The target is an Mga helix-turn-helix domain-containing protein from bacteria, or possibly one domain of it: MNKNLFIKAEEIAKELGVSKPYAYKLIRKLNEELKNRGFITISGKVIRQFFEEKVYGLRKEESYVGLQR

The starting binder is a nanobody of 125 residues: EVQLVESGGGVVQPGGSLRLSCAASGFTDPVLVMYWYRQAAGIERELIASITNGGRLKYVDSVKGRFTISRDNSENTMYLQMNSLRAEDTGLYYCAKLTLEGGPNGPSPRLIRYWGQGTLVTVSS

Predicted starting complex, target first:
Amino acid sequence: MNKNLFIKAEEIAKELGVSKPYAYKLIRKLNEELKNRGFITISGKVIRQFFEEKVYGLRKEESYVGLQR
Amino acid sequence: EVQLVESGGGVVQPGGSLRLSCAASGFTDPVLVMYWYRQAAGIERELIASITNGGRLKYVDSVKGRFTISRDNSENTMYLQMNSLRAEDTGLYYCAKLTLEGGPNGPSPRLIRYWGQGTLVTVSS
Repeated sequence: MNKNLFIKAEEIAKELGVSKPYAYKLIRKLNEELKNRGFITISGKVIRQFFEEKVYGLRKEESYVGLQR
Repeated sequence: EVQLVESGGGVVQPGGSLRLSCAASGFTDPVLVMYWYRQAAGIERELIASITNGGRLKYVDSVKGRFTISRDNSENTMYLQMNSLRAEDTGLYYCAKLTLEGGPNGPSPRLIRYWGQGTLVTVSS
């Protein structure tokens, strides 16, 4: 099964070992940063690529697959 | 007060081993990811390994198979076991932790990366 383009709070909570409310807090923060960069975001989930970039310290990108401006 | 204290650095011969420790205290919010970075003299700090609170591990290719990140849940301590050390592993090794913190009365959470002061590893014949 292919991983979803977006990651939701339940998966984040499981992966990071935090509560679901805390995972939603993280999603809101990440989407705030994406909005500030001009991207359209969806409440309650965040693009997996951006989550991995910010959480795992991966290389910053100028574009993300599946995001519109 | 948040503190990260690295220890275990030293001088070793090529092929030798060291075990670094990172003791954490003062965190009131969940730590999301813990990291090891290293910095050679005069150049930028590089990420070498990470572990999420959920246990997902990542390593850069240059240390895979030689370095192992782990932690001791009972002591709030993270470790980096470094085997088969090479001269290019020489540098200042930093522990770092990522948190998502809210202000006392603020609605705006902050994604914050905390740093230790570093422990020096020298690999020299």

The site on the target comprises helical residues Lys14 to Leu16, loop residues Gly17 and Val18, a helix face running from Tyr22 to Glu32, and Lys54 to Gly57. The nanobody meets it with its binding loops, CDR1, CDR2 and CDR3. Numbering is sequential along each chain and follows no antibody scheme.

All structures and binding outcomes here are computed, not measured. Each candidate is made from, and compared with, the best design so far, called the incumbent.

## Positions 29 and 111

What is the expected outcome of Asp29Phe with Leu111Asp? Probably diminished binding, so the starting design stays. Binder Asp29 has no steady contact, while Leu111 rests against target Leu26. The candidate cannot be placed reliably, but a charge beside that leucine is a plausible cost.

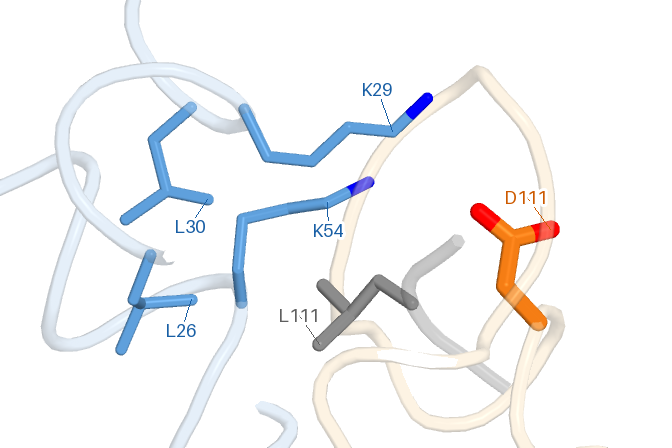
Leu111Asp laid onto the earlier design's pose, with the old side chain gray, the new one orange, and target Leu26, Lys29, Leu30 and Lys54 blue. In every panel, a dashed line is a polar contact in that particular model; the discussion ignores those that don't recur across predictions.

## Positions 56 and 111

Does Arg56Lys with Leu111Asp hurt binding? Yes, it is predicted to. Binder Lys56 preserves the salt bridge to target Glu15, but Asp111 loses target Leu26. The pose shifts, and binder Arg113 loses its hydrogen bond to the backbone of target Lys54. Shared by both candidates so far, Leu111Asp is the likelier cause.

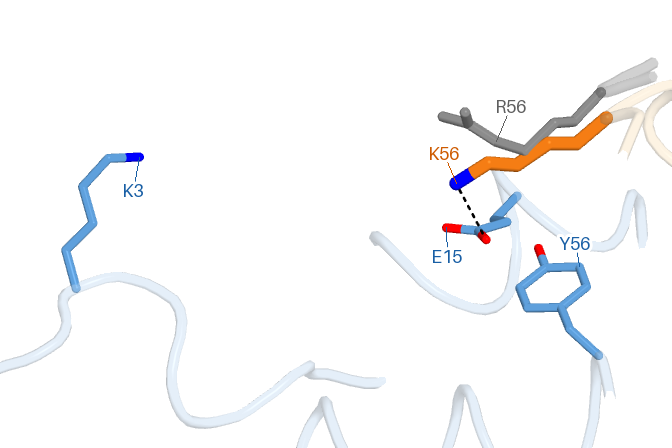
Arg56Lys beside target Lys3, Glu15 and Tyr56.

## Position 56

True or false: Arg56Ile changes binding very little? False; predicted binding improves, and this candidate becomes the incumbent. Isoleucine gives up the salt bridge but still lies against target Glu15, and binder Leu32 now meets target Tyr22. A compact nonpolar side chain may suit the glutamate's carbon stem better than a long, flexible arginine.

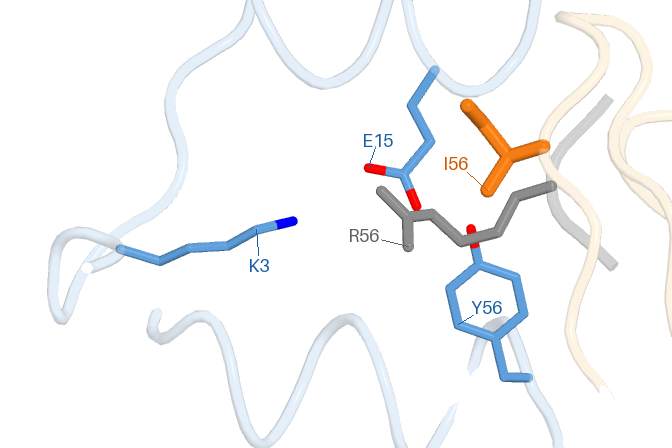
Arg56Ile beside target Lys3, Glu15 and Tyr56.

## Positions 54 and 111

Is Gly54Arg with Leu111Arg predicted to strengthen or weaken binding? To weaken it greatly. In the incumbent, Gly54 forms a hydrogen bond with target Glu15, backbone to backbone, and Leu111 covers target Leu26. Bulky, charged arginine could upset either contact, but the candidate's pose is too uncertain to tell which.

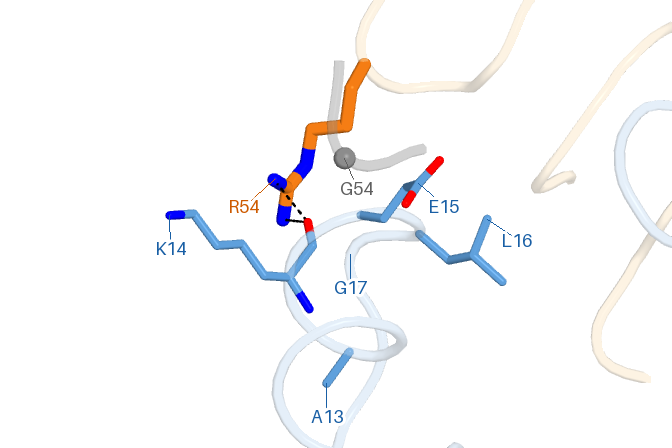
Gly54Arg beside target residues Ala13 to Gly17.

## Positions 53 and 109

What should we expect from Asn53Gly with Pro109Ser? Probably improved binding, and both mutations are carried forward. Binder Gly53 gives up asparagine's hydrogen bonds to the backbone of target Leu16 and Gly17. Ser109 keeps a backbone hydrogen bond to target Lys29 but leaves target Lys25, which binder Pro104 and Asn105 now engage. Added flexibility may let the loops settle, though neither mutation can take sole credit.

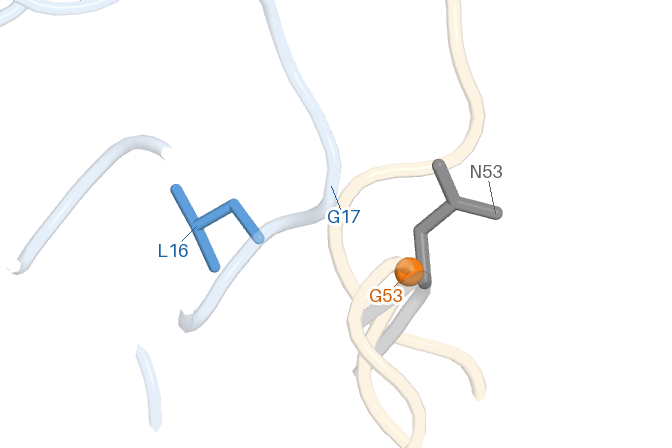
Asn53Gly beside target Leu16 and Gly17.

## Positions 33 and 53

Does Val33Met with Gly53Leu hurt binding? Yes, modelled binding weakens. Both original residues only graze the target, whereas Met33 presses against target Leu16, Val55 and Tyr56, and Leu53 against target Val18. Meanwhile, binder Pro30 loses target Tyr22 and binder Thr52 loses target Tyr56, suggesting that the added bulk displaces useful contacts.

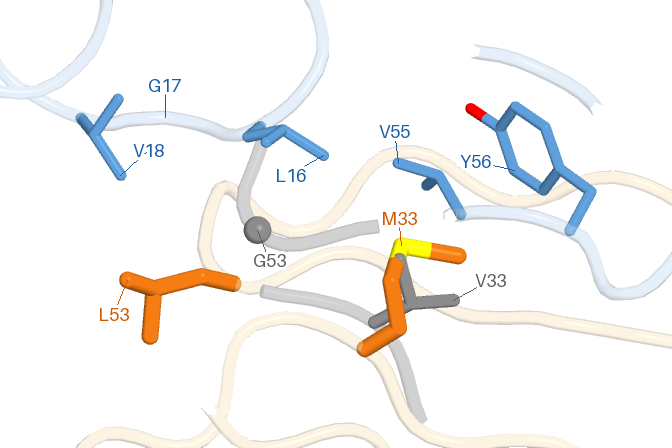
Val33Met and Gly53Leu with target Leu16, Gly17, Val18, Val55 and Tyr56.

## Positions 50 and 109

Is it true that Ser50Leu with Ser109Gln changes binding very little? Yes, by the prediction, so the incumbent stays. Leu50 makes fuller contact with target Tyr56, and Gln109 leans on target Lys29 while keeping the backbone hydrogen bond. Binder Pro104 and Asn105 lose their contacts, so gains and losses may cancel.

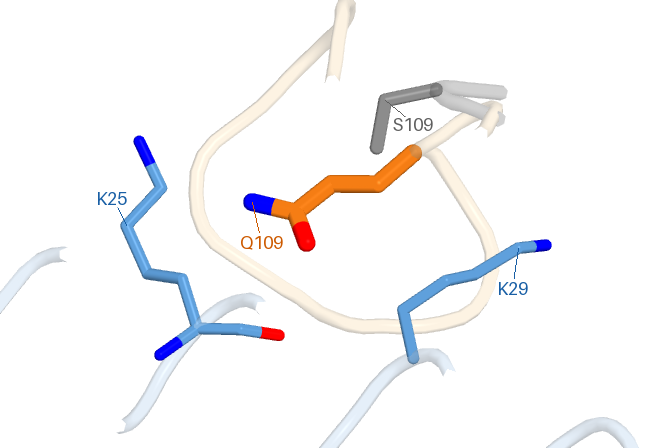
Ser109Gln beside target Lys25 and Lys29.

## Positions 53 and 110

Would Gly53Glu with Arg110Gly strengthen or weaken binding? It is predicted to weaken it sharply. Neither position makes more than glancing contact before or after, but hydrogen bonds vanish between binder Gly54 and target Glu15, and between binder Asn105 and target Lys25. Both mutations make the binder more negative, and Glu53 may be unwelcome near target Glu15, though their effects cannot be separated.

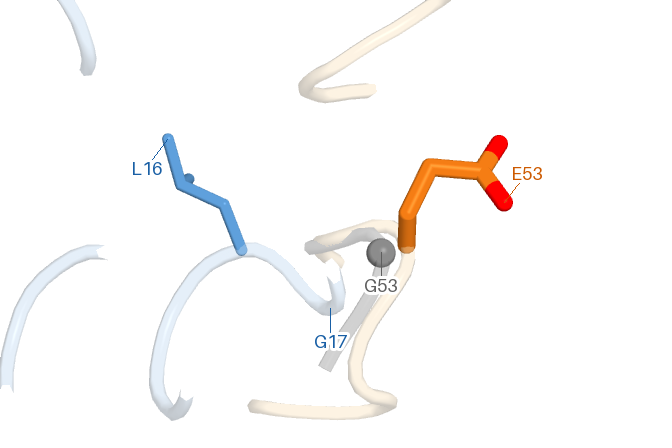
Gly53Glu beside target Leu16 and Gly17.

## Positions 33 and 113

What is the likely result of Val33His with Arg113Glu? Predicted binding falls steeply, and no reliable pose emerges. In the incumbent, Val33 brushes target Leu16 and Val55, and Arg113 donates a hydrogen bond to the backbone of target Lys54. Glutamate cannot replace that donor, and histidine may fit poorly among nonpolar neighbors.

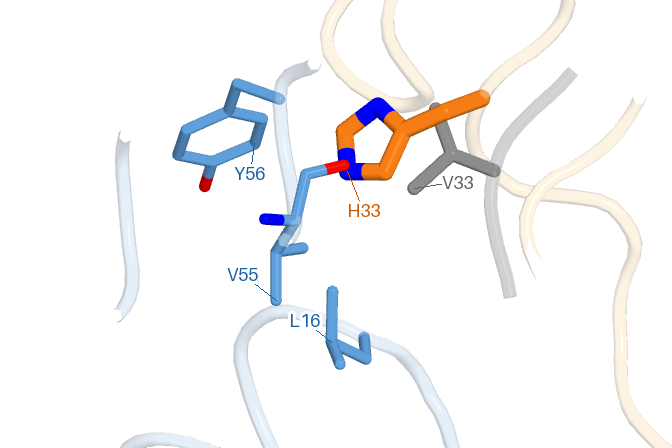
Val33His beside target Leu16, Val55 and Tyr56.

## Positions 34 and 52

Does Met34Ser with Thr52Ser hurt binding? No, it is predicted to help, and both join the incumbent. Ser52 keeps the hydrogen bond to the backbone of target Glu15 but sheds threonine's packing against target Glu15 and Tyr56. Binder position 34 has no steady contact either way.

Binder Pro30, Val33 and Leu47 gain contact with target Val18, Tyr56 and Gly57 respectively, while binder Pro104 and Asn105 let go. One or both smaller side chains may allow the nanobody to reseat.

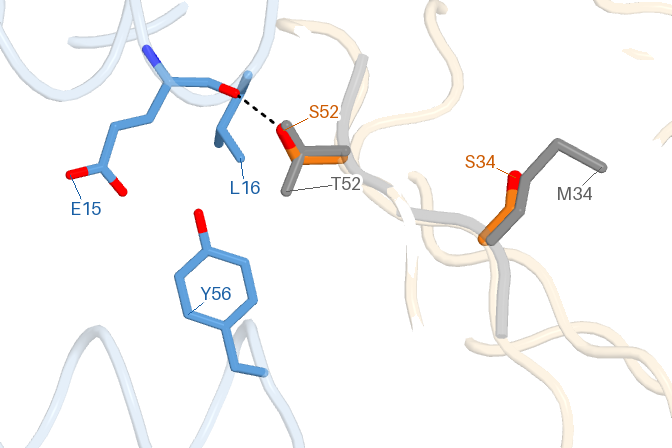
Thr52Ser and Met34Ser with target Glu15, Leu16 and Tyr56.

## Positions 30 and 103

True or false: Pro30Phe with Gly103Glu makes little difference? False; predicted binding deteriorates greatly. Phe30 meets target Val18 and Tyr22 just as proline does. Glu103 loses glycine's backbone hydrogen bond to target Lys25 and forms no salt bridge in return, and binder Gly102 loses its bond to that lysine too. A disturbed CDR3 or the bulkier Phe30 could be responsible.

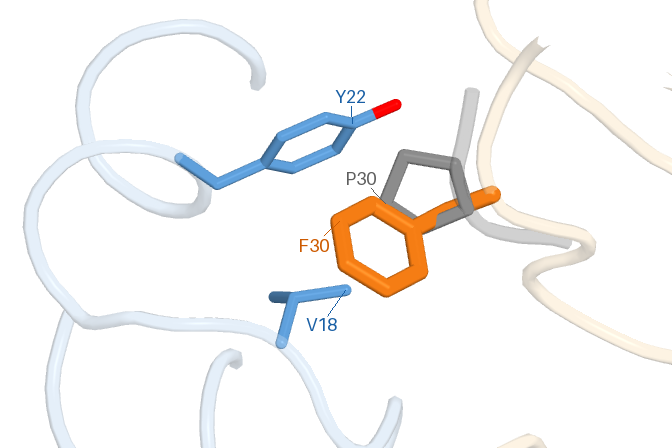
Pro30Phe beside target Val18 and Tyr22.

## Position 103

Is Gly103Ser predicted to strengthen or weaken binding? Neither; it stays about the same, and glycine is retained. The backbone hydrogen bond to target Lys25 fades to a light touch, so this bond alone seems dispensable.

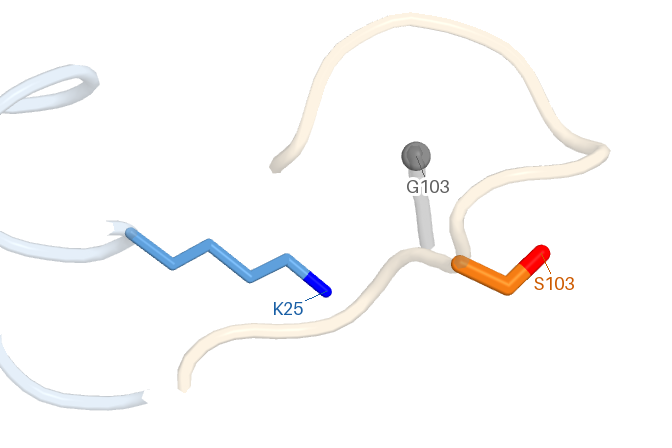
Gly103Ser beside target Lys25.

## Positions 29 and 32

What outcome is expected from Asp29Ile with Leu32Tyr? Probably weaker binding. Binder position 29 skims target Tyr22 either way. Tyr32 keeps leucine's contacts with target Leu16 and Tyr22, adds target Val18 and Leu26, and bonds to the backbone of target Tyr22. Yet binder Leu100 loses target Leu26 and Lys29, and binder Pro30 loses target Val18, so the ring may crowd out its neighbors.

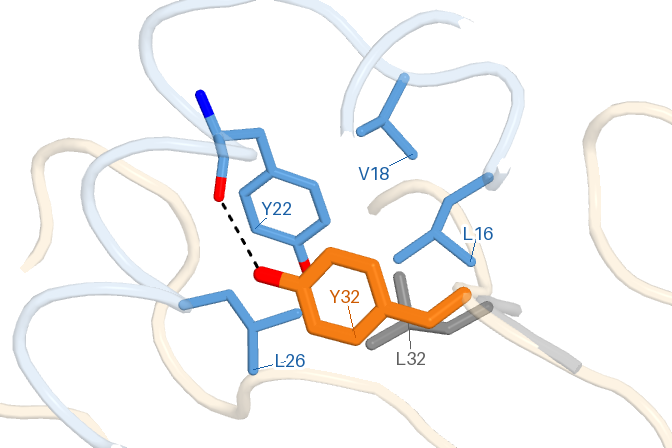
Leu32Tyr among target Leu16, Val18, Tyr22 and Leu26.

## Positions 29 and 56

Does Asp29Phe with Ile56Thr hurt binding? No, predicted binding is essentially unchanged, and the incumbent stays. Phe29, like aspartate, only skims target Tyr22. Thr56 remains against target Glu15 and adds a hydrogen bond to it, a gain perhaps offset by lost packing at target Val18, Val55 and Gly57.

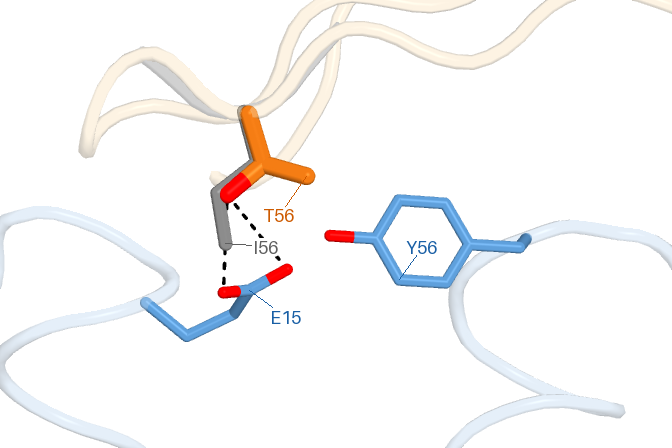
Ile56Thr beside target Glu15 and Tyr56.

## Position 109

Is it true that Ser109Ala hardly alters binding? Yes, the prediction is about level, and serine stays. The hydrogen bond to target Lys29 comes from the binder's backbone and survives the mutation, which suggests that serine's hydroxyl contributes little.

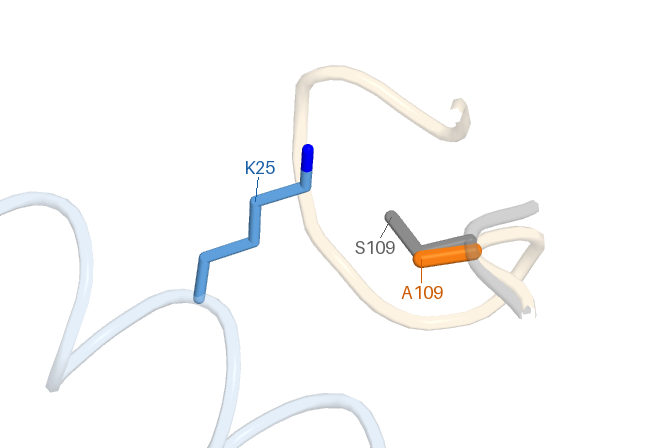
Ser109Ala beside target Lys25.

## Position 107

Should Pro107Leu strengthen or weaken binding? Neither; computed binding stays about the same, and proline remains. Both side chains make only faint contact with target Glu32, so this position probably lies at the margin of the interface.

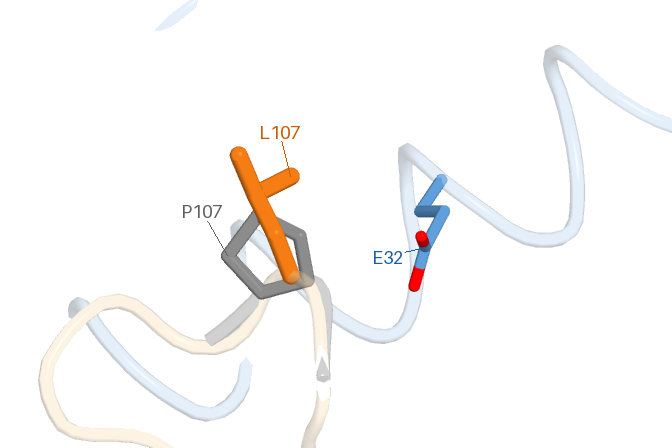
Pro107Leu beside target Glu32.

## Position 54

What is the expected effect of Gly54Leu? Probably a large loss of binding. Leucine reaches target Lys14 and Gly17, but glycine's backbone hydrogen bond with target Glu15 disappears, and binder Pro30, Leu32 and Leu100 also lose contacts. Glycine may permit a close approach or backbone turn that larger residues cannot, which also fits the earlier candidate carrying Gly54Arg.

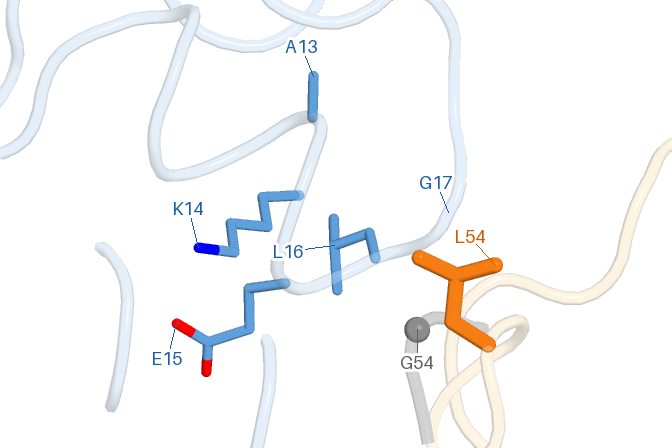
Gly54Leu beside target residues Ala13 to Gly17.

## Positions 35 and 58

Does Tyr35Phe with Lys58Phe hurt binding? No, modelled binding is much the same, and neither mutation is adopted. Without a hydroxyl, binder Phe35 loses the hydrogen bond to the backbone of target Val55, but its ring stays against target Tyr56 and may be the part that matters. Binder position 58 moves from target Tyr56 to the target's own Leu58, plausibly an even trade.

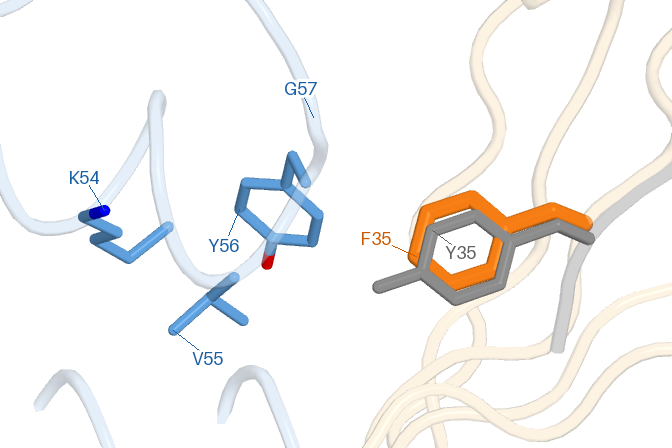
Tyr35Phe beside target Lys54, Val55, Tyr56 and Gly57.

## What the target asks for

The best design carries Met34Ser, Thr52Ser, Asn53Gly, Arg56Ile and Pro109Ser. It has a confidently modelled interface and is predicted to bind far better than the starting design.

Its sequence is: EVQLVESGGGVVQPGGSLRLSCAASGFTDPVLVSYWYRQAAGIERELIASISGGGILKYVDSVKGRFTISRDNSENTMYLQMNSLRAEDTGLYYCAKLTLEGGPNGPSSRLIRYWGQGTLVTVSS

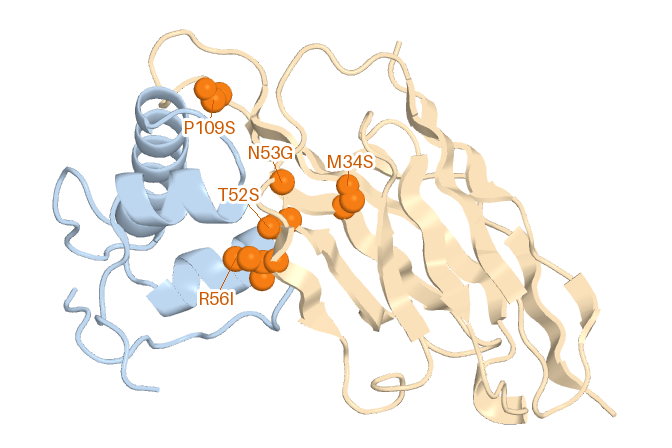
The whole final complex, with the target pale blue, the binder pale orange, and side chains that differ from the start as orange spheres.

The predictions favor a compact CDR2 against target Glu15 to Gly17. Glycine at binder position 54 has the clearest support, while Ser52 and Gly53 are supported only by paired mutations. At binder position 56, isoleucine does better than salt-bridging arginine, and threonine appears acceptable.

They also favor moderately sized nonpolar residues at binder positions 30, 32 and 33, covering target Leu16, Val18, Tyr22, Val55 and Tyr56, with an aromatic ring at binder position 35. In CDR3, the best design lays Leu100 along the target helix from Tyr22 to Lys29, retains Leu111, and bonds Arg113 to the backbone of target Lys54. Binder positions 107 and 109 tolerate some variety, the latter probably because it binds through its backbone.

Above all, the predictions argue against bulk at binder position 54. Less certainly, because those mutations come in pairs, they disfavor charge at 111, glutamate at 53, 103 or 113, and larger side chains at 30, 32, 33 or 53. They tend to favor side chains that leave room for their neighbors, since new contacts at one position often come with losses at another.